The target was a YjbQ family protein from Thermoprotei. The nanobody's site on it lay mainly along an exposed strand and a neighbouring helix.

Target sequence: MPLGLRLARLTLDSPGYTAEDLTPAVLGLIRRQRLTNGVVTLYAASPGTAVVLIEYEPELLKDLEELIASLGGRSPVVSEALLGKEASAPVVRGSLETGRFKNFVFIDLSRSPGEKEVVAVLEGVFEGG

Starting nanobody: QVQLVESGGGLVQAGDSLRLSCAASGRNLRLYSMAWFRQAPGKEREFVAAIKGRRGRTYYADSVRGRFTISKDNAKNTVNLRMNSLKSEDTAIYYCAAAHYSGDFDDISEDDFTYWGQGTQVTVSS

Predicted structure:
Amino acid sequence: MPLGLRLARLTLDSPGYTAEDLTPAVLGLIRRQRLTNGVVTLYAASPGTAVVLIEYEPELLKDLEELIASLGGRSPVVSEALLGKEASAPVVRGSLETGRFKNFVFIDLSRSPGEKEVVAVLEGVFEGG
Amino acid sequence: QVQLVESGGGLVQAGDSLRLSCAASGRNLRLYSMAWFRQAPGKEREFVAAIKGRRGRTYYADSVRGRFTISKDNAKNTVNLRMNSLKSEDTAIYYCAAAHYSGDFDDISEDDFTYWGQGTQVTVSS
């Protein structure tokens, strides 16, 4: 089976200091691009932003915020380094395999409202091409 | 969570105008990309119009360009579709759709949108 690479740039309008579940966007990309088997990687391209695989649950996200604040202080640059700029999950038979209770969560640690960019990289076998 | 409810559909005569509205609850639509799709009996659902991103850039299917206008009303948290010069081929169920993101694609696909309304019927008699 031939292997392929597809890129997409996603733009979000962030209010600043927020978390958003991007799993629906990833599912849309898998369907649009017809990725059947491979890997999807999201990269938080904007300063002060990160992507993590975590349950999209308010108390858990609050615990993460408190931990990151204790370790990185009020510096978005240090805190984004601690969280990480990218996350990946496999795709098997067209299904996203993040595991139980895991979502692609975009985290904006900046207090700068505006457009934020996430790059999606899809690698693997694409149906019809 | 975003819930979308369309309204404004009905029976009209060819040449008439109609205004569809899509009200949102749960989240403020100011930051969302919004679209209208439609599905005629026995046909695939097709793109009609979209308004994307903070700048509110608009996109239209060729079949409706110049006749339909999409707009947002941030105060009412709605997206609207003004349909002028209606034709019998505009008869369809019209669906509102939303996503918190915009991709860098040249076209508009159903897969670009996360949230969908239940639809409102528009019937244009000759």

All structures and binding outcomes here were computed rather than measured. Numbering is sequential along each chain, not by an antibody scheme.

At the start, the binder's CDR3 paired its backbone with target strand residues R9 and T11, laid Y101 and F105 between strand and helix, and offered aspartates to the target's R31 and R32.

## Mutant 1

With G103->Y in CDR3, predicted affinity improved. The glycine had only grazed target R9 and L10. Tyrosine packed against A8, L10, A25 and L29 and hydrogen-bonded to the A25 backbone, probably filling a hydrophobic gap between strand and helix. This became the working design.

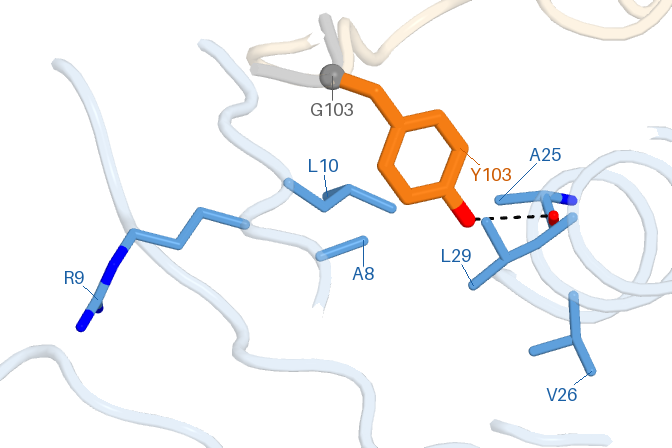
G103->Y near target L10, A25 and L29, with the old residue gray, the new one orange and the target's residues blue. Only one of the repeated predictions is pictured each time, with dashes for its possible hydrogen bonds; only those that persist from model to model count as bonds in the text.

## Mutant 2

Compared with the working design, H100->R plus S102->Y was predicted to bind better. Arginine kept histidine's hydrogen bond to the target's D13 backbone and took over a salt bridge to target E20 from binder R27. Tyrosine preserved the backbone pairing with target T11, packed against T11 and E115, and hydrogen-bonded to E115. Either CDR3 edit could explain the gain, and both were kept.

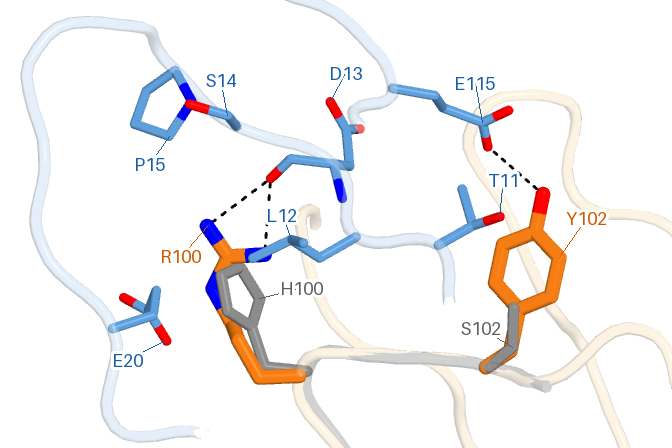
H100->R and S102->Y near target T11, D13, E20 and E115.

## Mutant 3

Applied together, Y101->M and F105->N yielded a looser predicted binder. Methionine traded contact with target A25 for L12, L22 and V118. Asparagine found no stable partner where phenylalanine had covered target A8, L29 and R32, and binder D104 lost its backbone pairing with R9. Removing two rings plausibly unsettled the loop, and neither edit was kept.

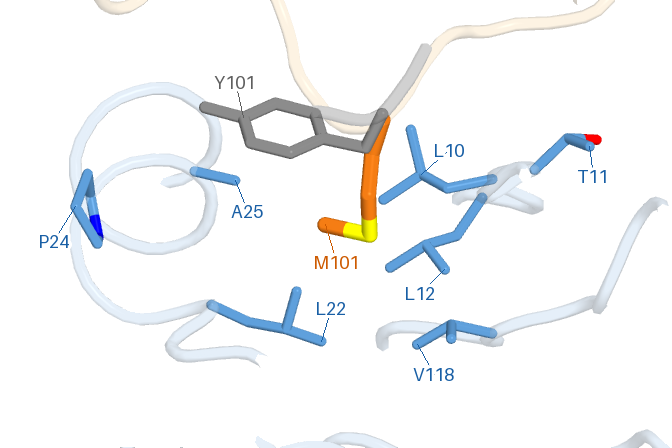
Y101->M near target L10, L12, L22, A25 and V118.

## Mutant 4

The model suggested that Y101->L left affinity far lower than before. Leucine still touched target L10 and A25 and added L12 and L22, but could not hydrogen-bond to the A25 backbone. Hydrophobic contact alone apparently did not replace tyrosine's ring and hydroxyl, so Y101 stayed.

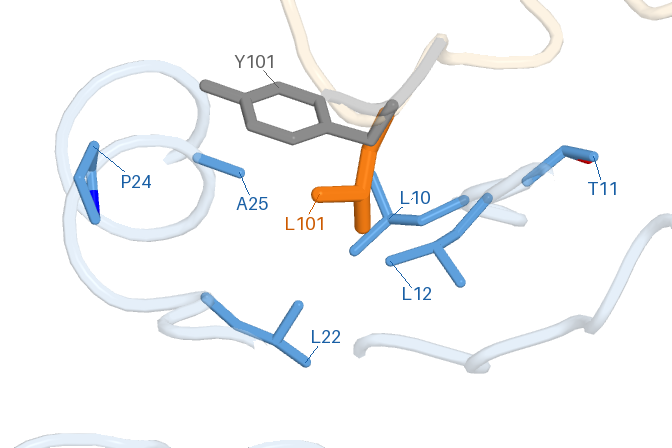
Y101->L near target L10, L12, L22 and A25.

## Mutant 5

G53->N with Y103->F made for an essentially unchanged binder in the prediction. In CDR2, where glycine had brushed target E115, asparagine hydrogen-bonded to D13. Phenylalanine kept the packing on target L10, A25 and L29 without tyrosine's hydrogen bond. That hydroxyl seemed dispensable, unless N53 compensated. Neither edit was adopted.

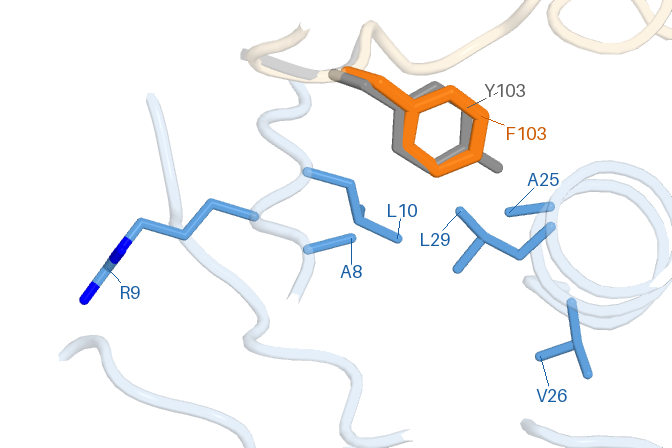
Y103->F near target L10, A25 and L29.

## Mutant 6

Binding was modelled for the reversions R100->H and Y103->G, which hurt it greatly. Histidine returned the salt bridge with target E20 to binder R27, while glycine gave up the packing on target L10, A25 and L29. Given the first mutant, reopening that gap probably contributed. The working design stood.

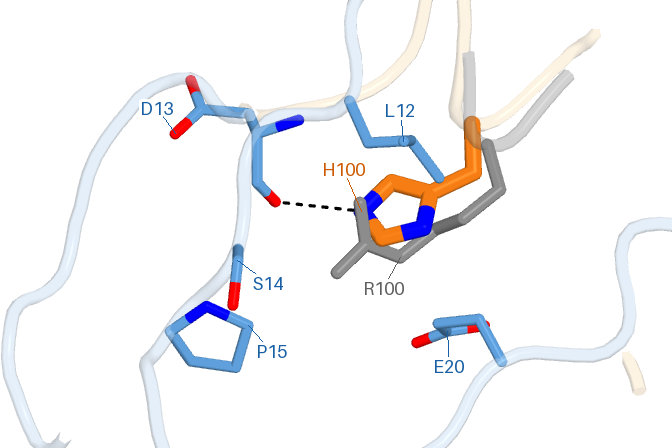
R100->H near target D13 and E20.

## Mutant 7

With Y102->S and Y103->E, predicted affinity worsened sharply, and both were dropped. The tyrosines had covered target T11, E115 and the patch around L10. The mutant could not be placed reliably, so there were no new contacts to read, though burying a carboxylate among leucines would be expected to be costly.

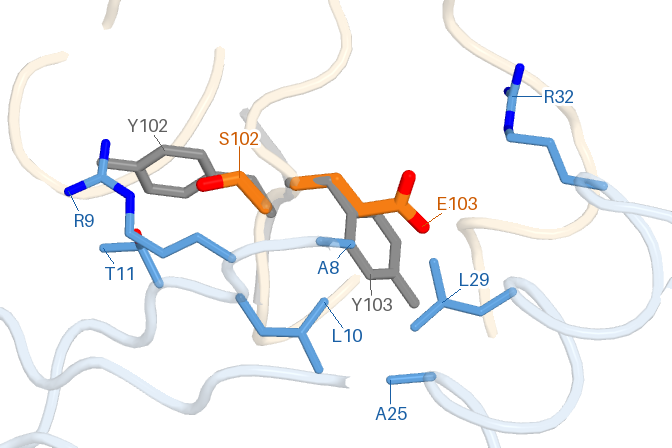
Y103->E and Y102->S, shown with target L10, T11, A25 and L29.

## Mutant 8

Set against the working design, R54->S plus D104->S gave about equivalent predicted binding. In CDR2, serine replaced arginine's salt bridge to target D13 with hydrogen bonds, and binder R55 took over packing on E115. S104 lost aspartate's other contacts with target R9 but kept the backbone pairing, perhaps the part that mattered. Neither was carried forward.

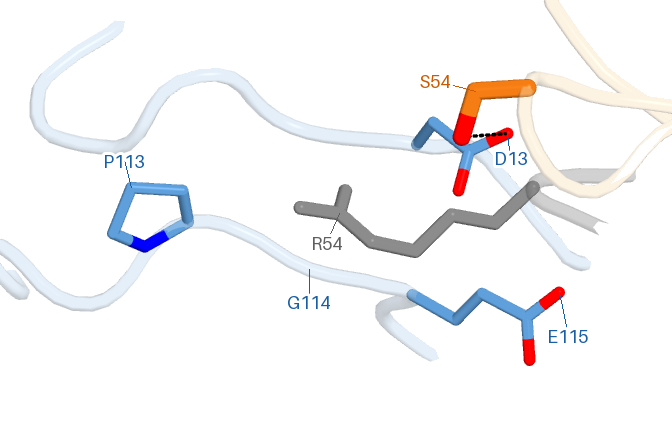
R54->S near target D13 and E115.

## Mutant 9

Y103->K yielded a much looser binder in the model and was discarded. Lysine reached target L10 and L29 but lost tyrosine's packing and hydrogen bond at A25, while binder R54 lost its salt bridge to D13. The likeliest problem was a charge on a hydrophobic patch.

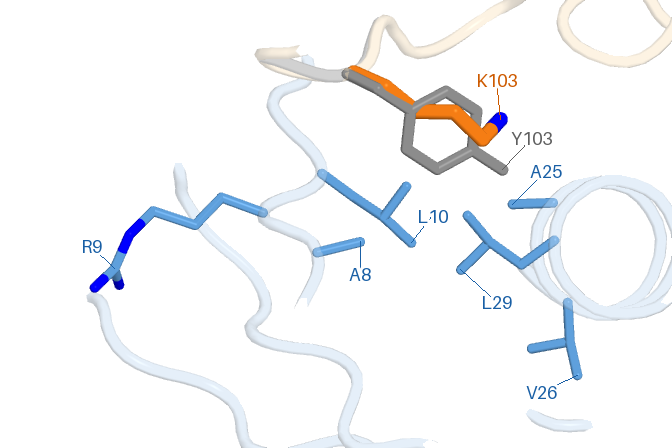
Y103->K near target L10, A25 and L29.

## Mutant 10

The model suggested that Y32->N with Y103->L left affinity higher than before. In CDR1, Y32 had made no lasting contact, whereas asparagine packed on target D13 and hydrogen-bonded to E115 and the T11 backbone. Binder R30 replaced its neighbour L31 against target D13 and P15, forming a salt bridge with D13, and binder R100 lost its bond to the D13 backbone.

Leucine gave up target A25 and kept L10 and L29, much as lysine had, but without a charge. The edits' contributions could not be separated, and both entered the working design.

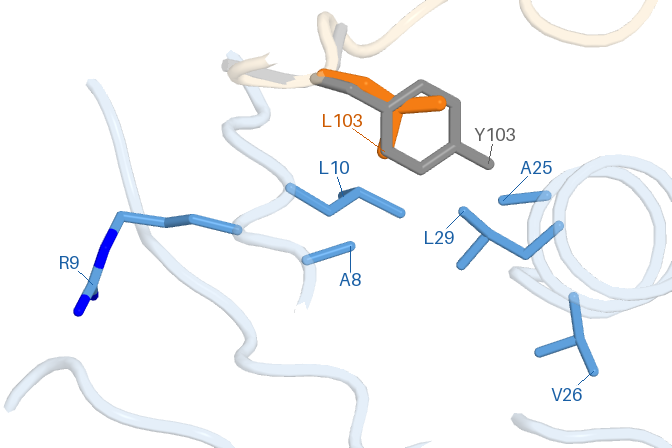
Y103->L near target L10, A25 and L29.

## Mutant 11

N32->Y with F105->L made for a far worse predicted binder, and neither was kept. The restored tyrosine packed along target T11, L12, D13 and E115 but lacked asparagine's bond to the T11 backbone. Leucine held only target R32, losing phenylalanine's reach to A8 and L29. Either loss could have mattered.

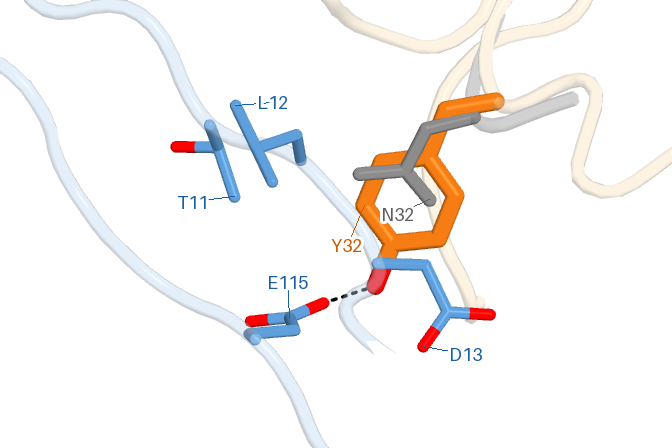
N32->Y near target T11, L12, D13 and E115.

## Mutant 12

Binding was computed for Y101->R with D107->T, which hurt it severely. The pair removed a ring from target L10 and A25 and a CDR3 salt bridge to target R32. No trustworthy arrangement emerged for the mutant, leaving the cause uncertain. The working design was retained.

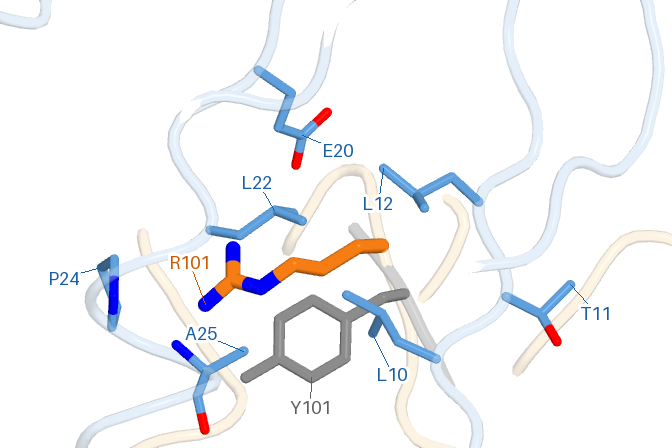
Y101->R, shown with target L10, L12 and A25.

## Mutant 13

With Y102->S and T114->S, predicted affinity was roughly maintained. S102 lost the ring's packing on target T11 but kept the backbone pairing, and S114, late in CDR3, only skimmed target P24, where threonine had packed. Neither was adopted, but their tolerance pointed toward Y103->E as the trouble in mutant 7, albeit in a different background.

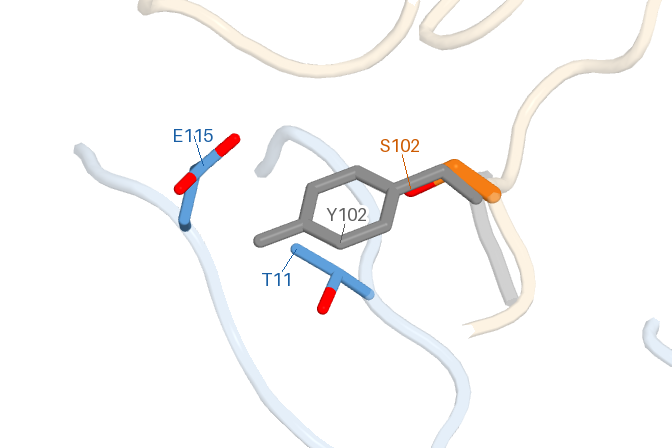
Y102->S near target T11 and E115.

## Mutant 14

The model suggested that Y101->V with T114->I left affinity lower, and both were set aside. Valine still packed on target L10 and A25, and isoleucine on P24, so the contacts did not explain the drop. It was at least consistent with a preference for tyrosine at 101.

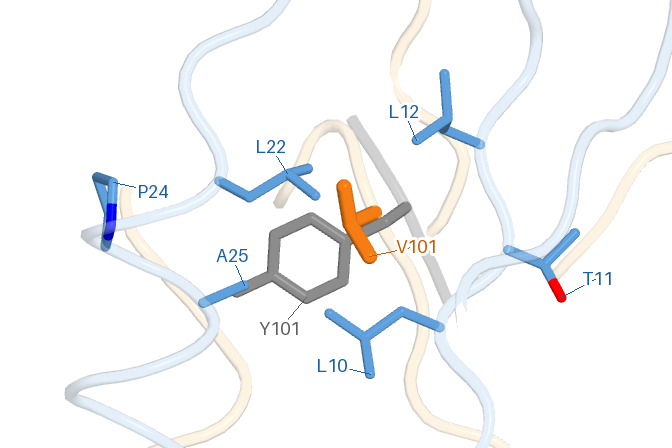
Y101->V near target L10 and A25.

## Mutant 15

Y102->H with D104->T made for a worse binder in the model and was not kept. Both backbone pairings survived. Histidine exchanged packing on target T11 for a hydrogen bond, and threonine added contacts with R9. Binder R54 lost its hold on target E115, although that was no clear explanation.

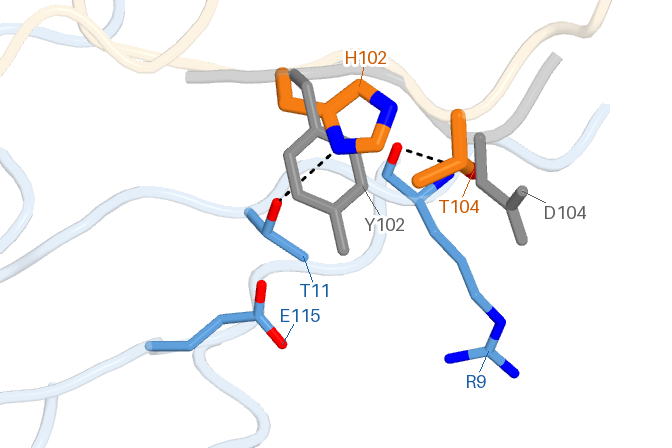
Y102->H and D104->T near target R9, T11 and E115.

## Mutant 16

Binding was modelled for S109->W with D112->E, which weakened it greatly. Tryptophan packed on target R32, which serine had scarcely reached, and glutamate preserved aspartate's salt bridge to it. The contacts showed no obvious defect, though two larger CDR3 side chains may have crowded that arginine. Neither was kept.

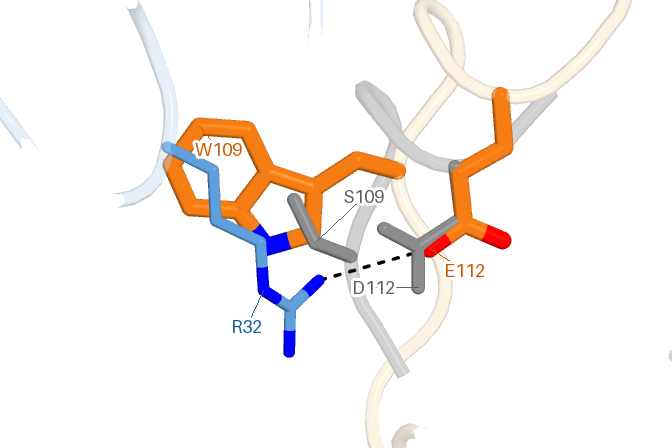
S109->W and D112->E near target R32.

## The final design

The best design was mutant 10, carrying Y32->N, H100->R, S102->Y and G103->L relative to the start. It was predicted to bind far better than the starting nanobody, with a confidently modelled interface.

Final sequence: QVQLVESGGGLVQAGDSLRLSCAASGRNLRLNSMAWFRQAPGKEREFVAAIKGRRGRTYYADSVRGRFTISKDNAKNTVNLRMNSLKSEDTAIYYCAAARYYLDFDDISEDDFTYWGQGTQVTVSS

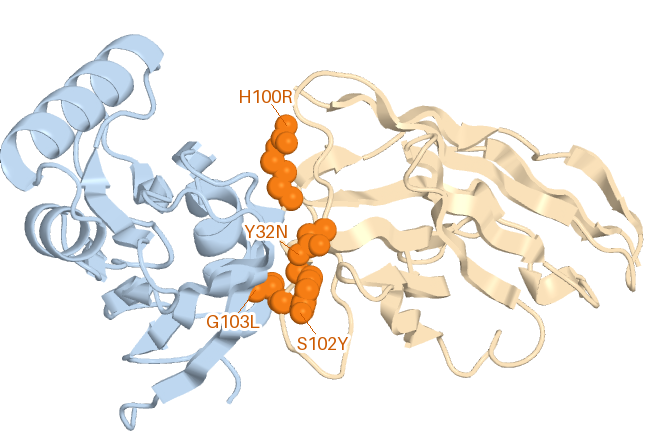
The final complex, with the target pale blue, the binder pale orange and side chains that differ from the start as orange spheres.

## What the target wanted

The predictions favored covering the target's hydrophobic A8, L10, A25 and L29 with binder positions 101, 103 and 105. That meant tyrosine at 101, phenylalanine at 105, and a sizeable uncharged side chain at 103, whether leucine or an aromatic. Between them, positions 102 and 104 paired with the target strand through their backbones, and each tolerated serine.

Around this core, the favored design placed binder R30, N32, R54 and R100 against the target's acidic D13, E20 and E115, and binder D107, D111 and D112 against its basic R31 and R32. The predictions argued against glycine or a charge at 103 and against aliphatic replacements for Y101. On the weaker evidence of paired edits, they also discouraged shrinking F105 or adding bulk around target R32.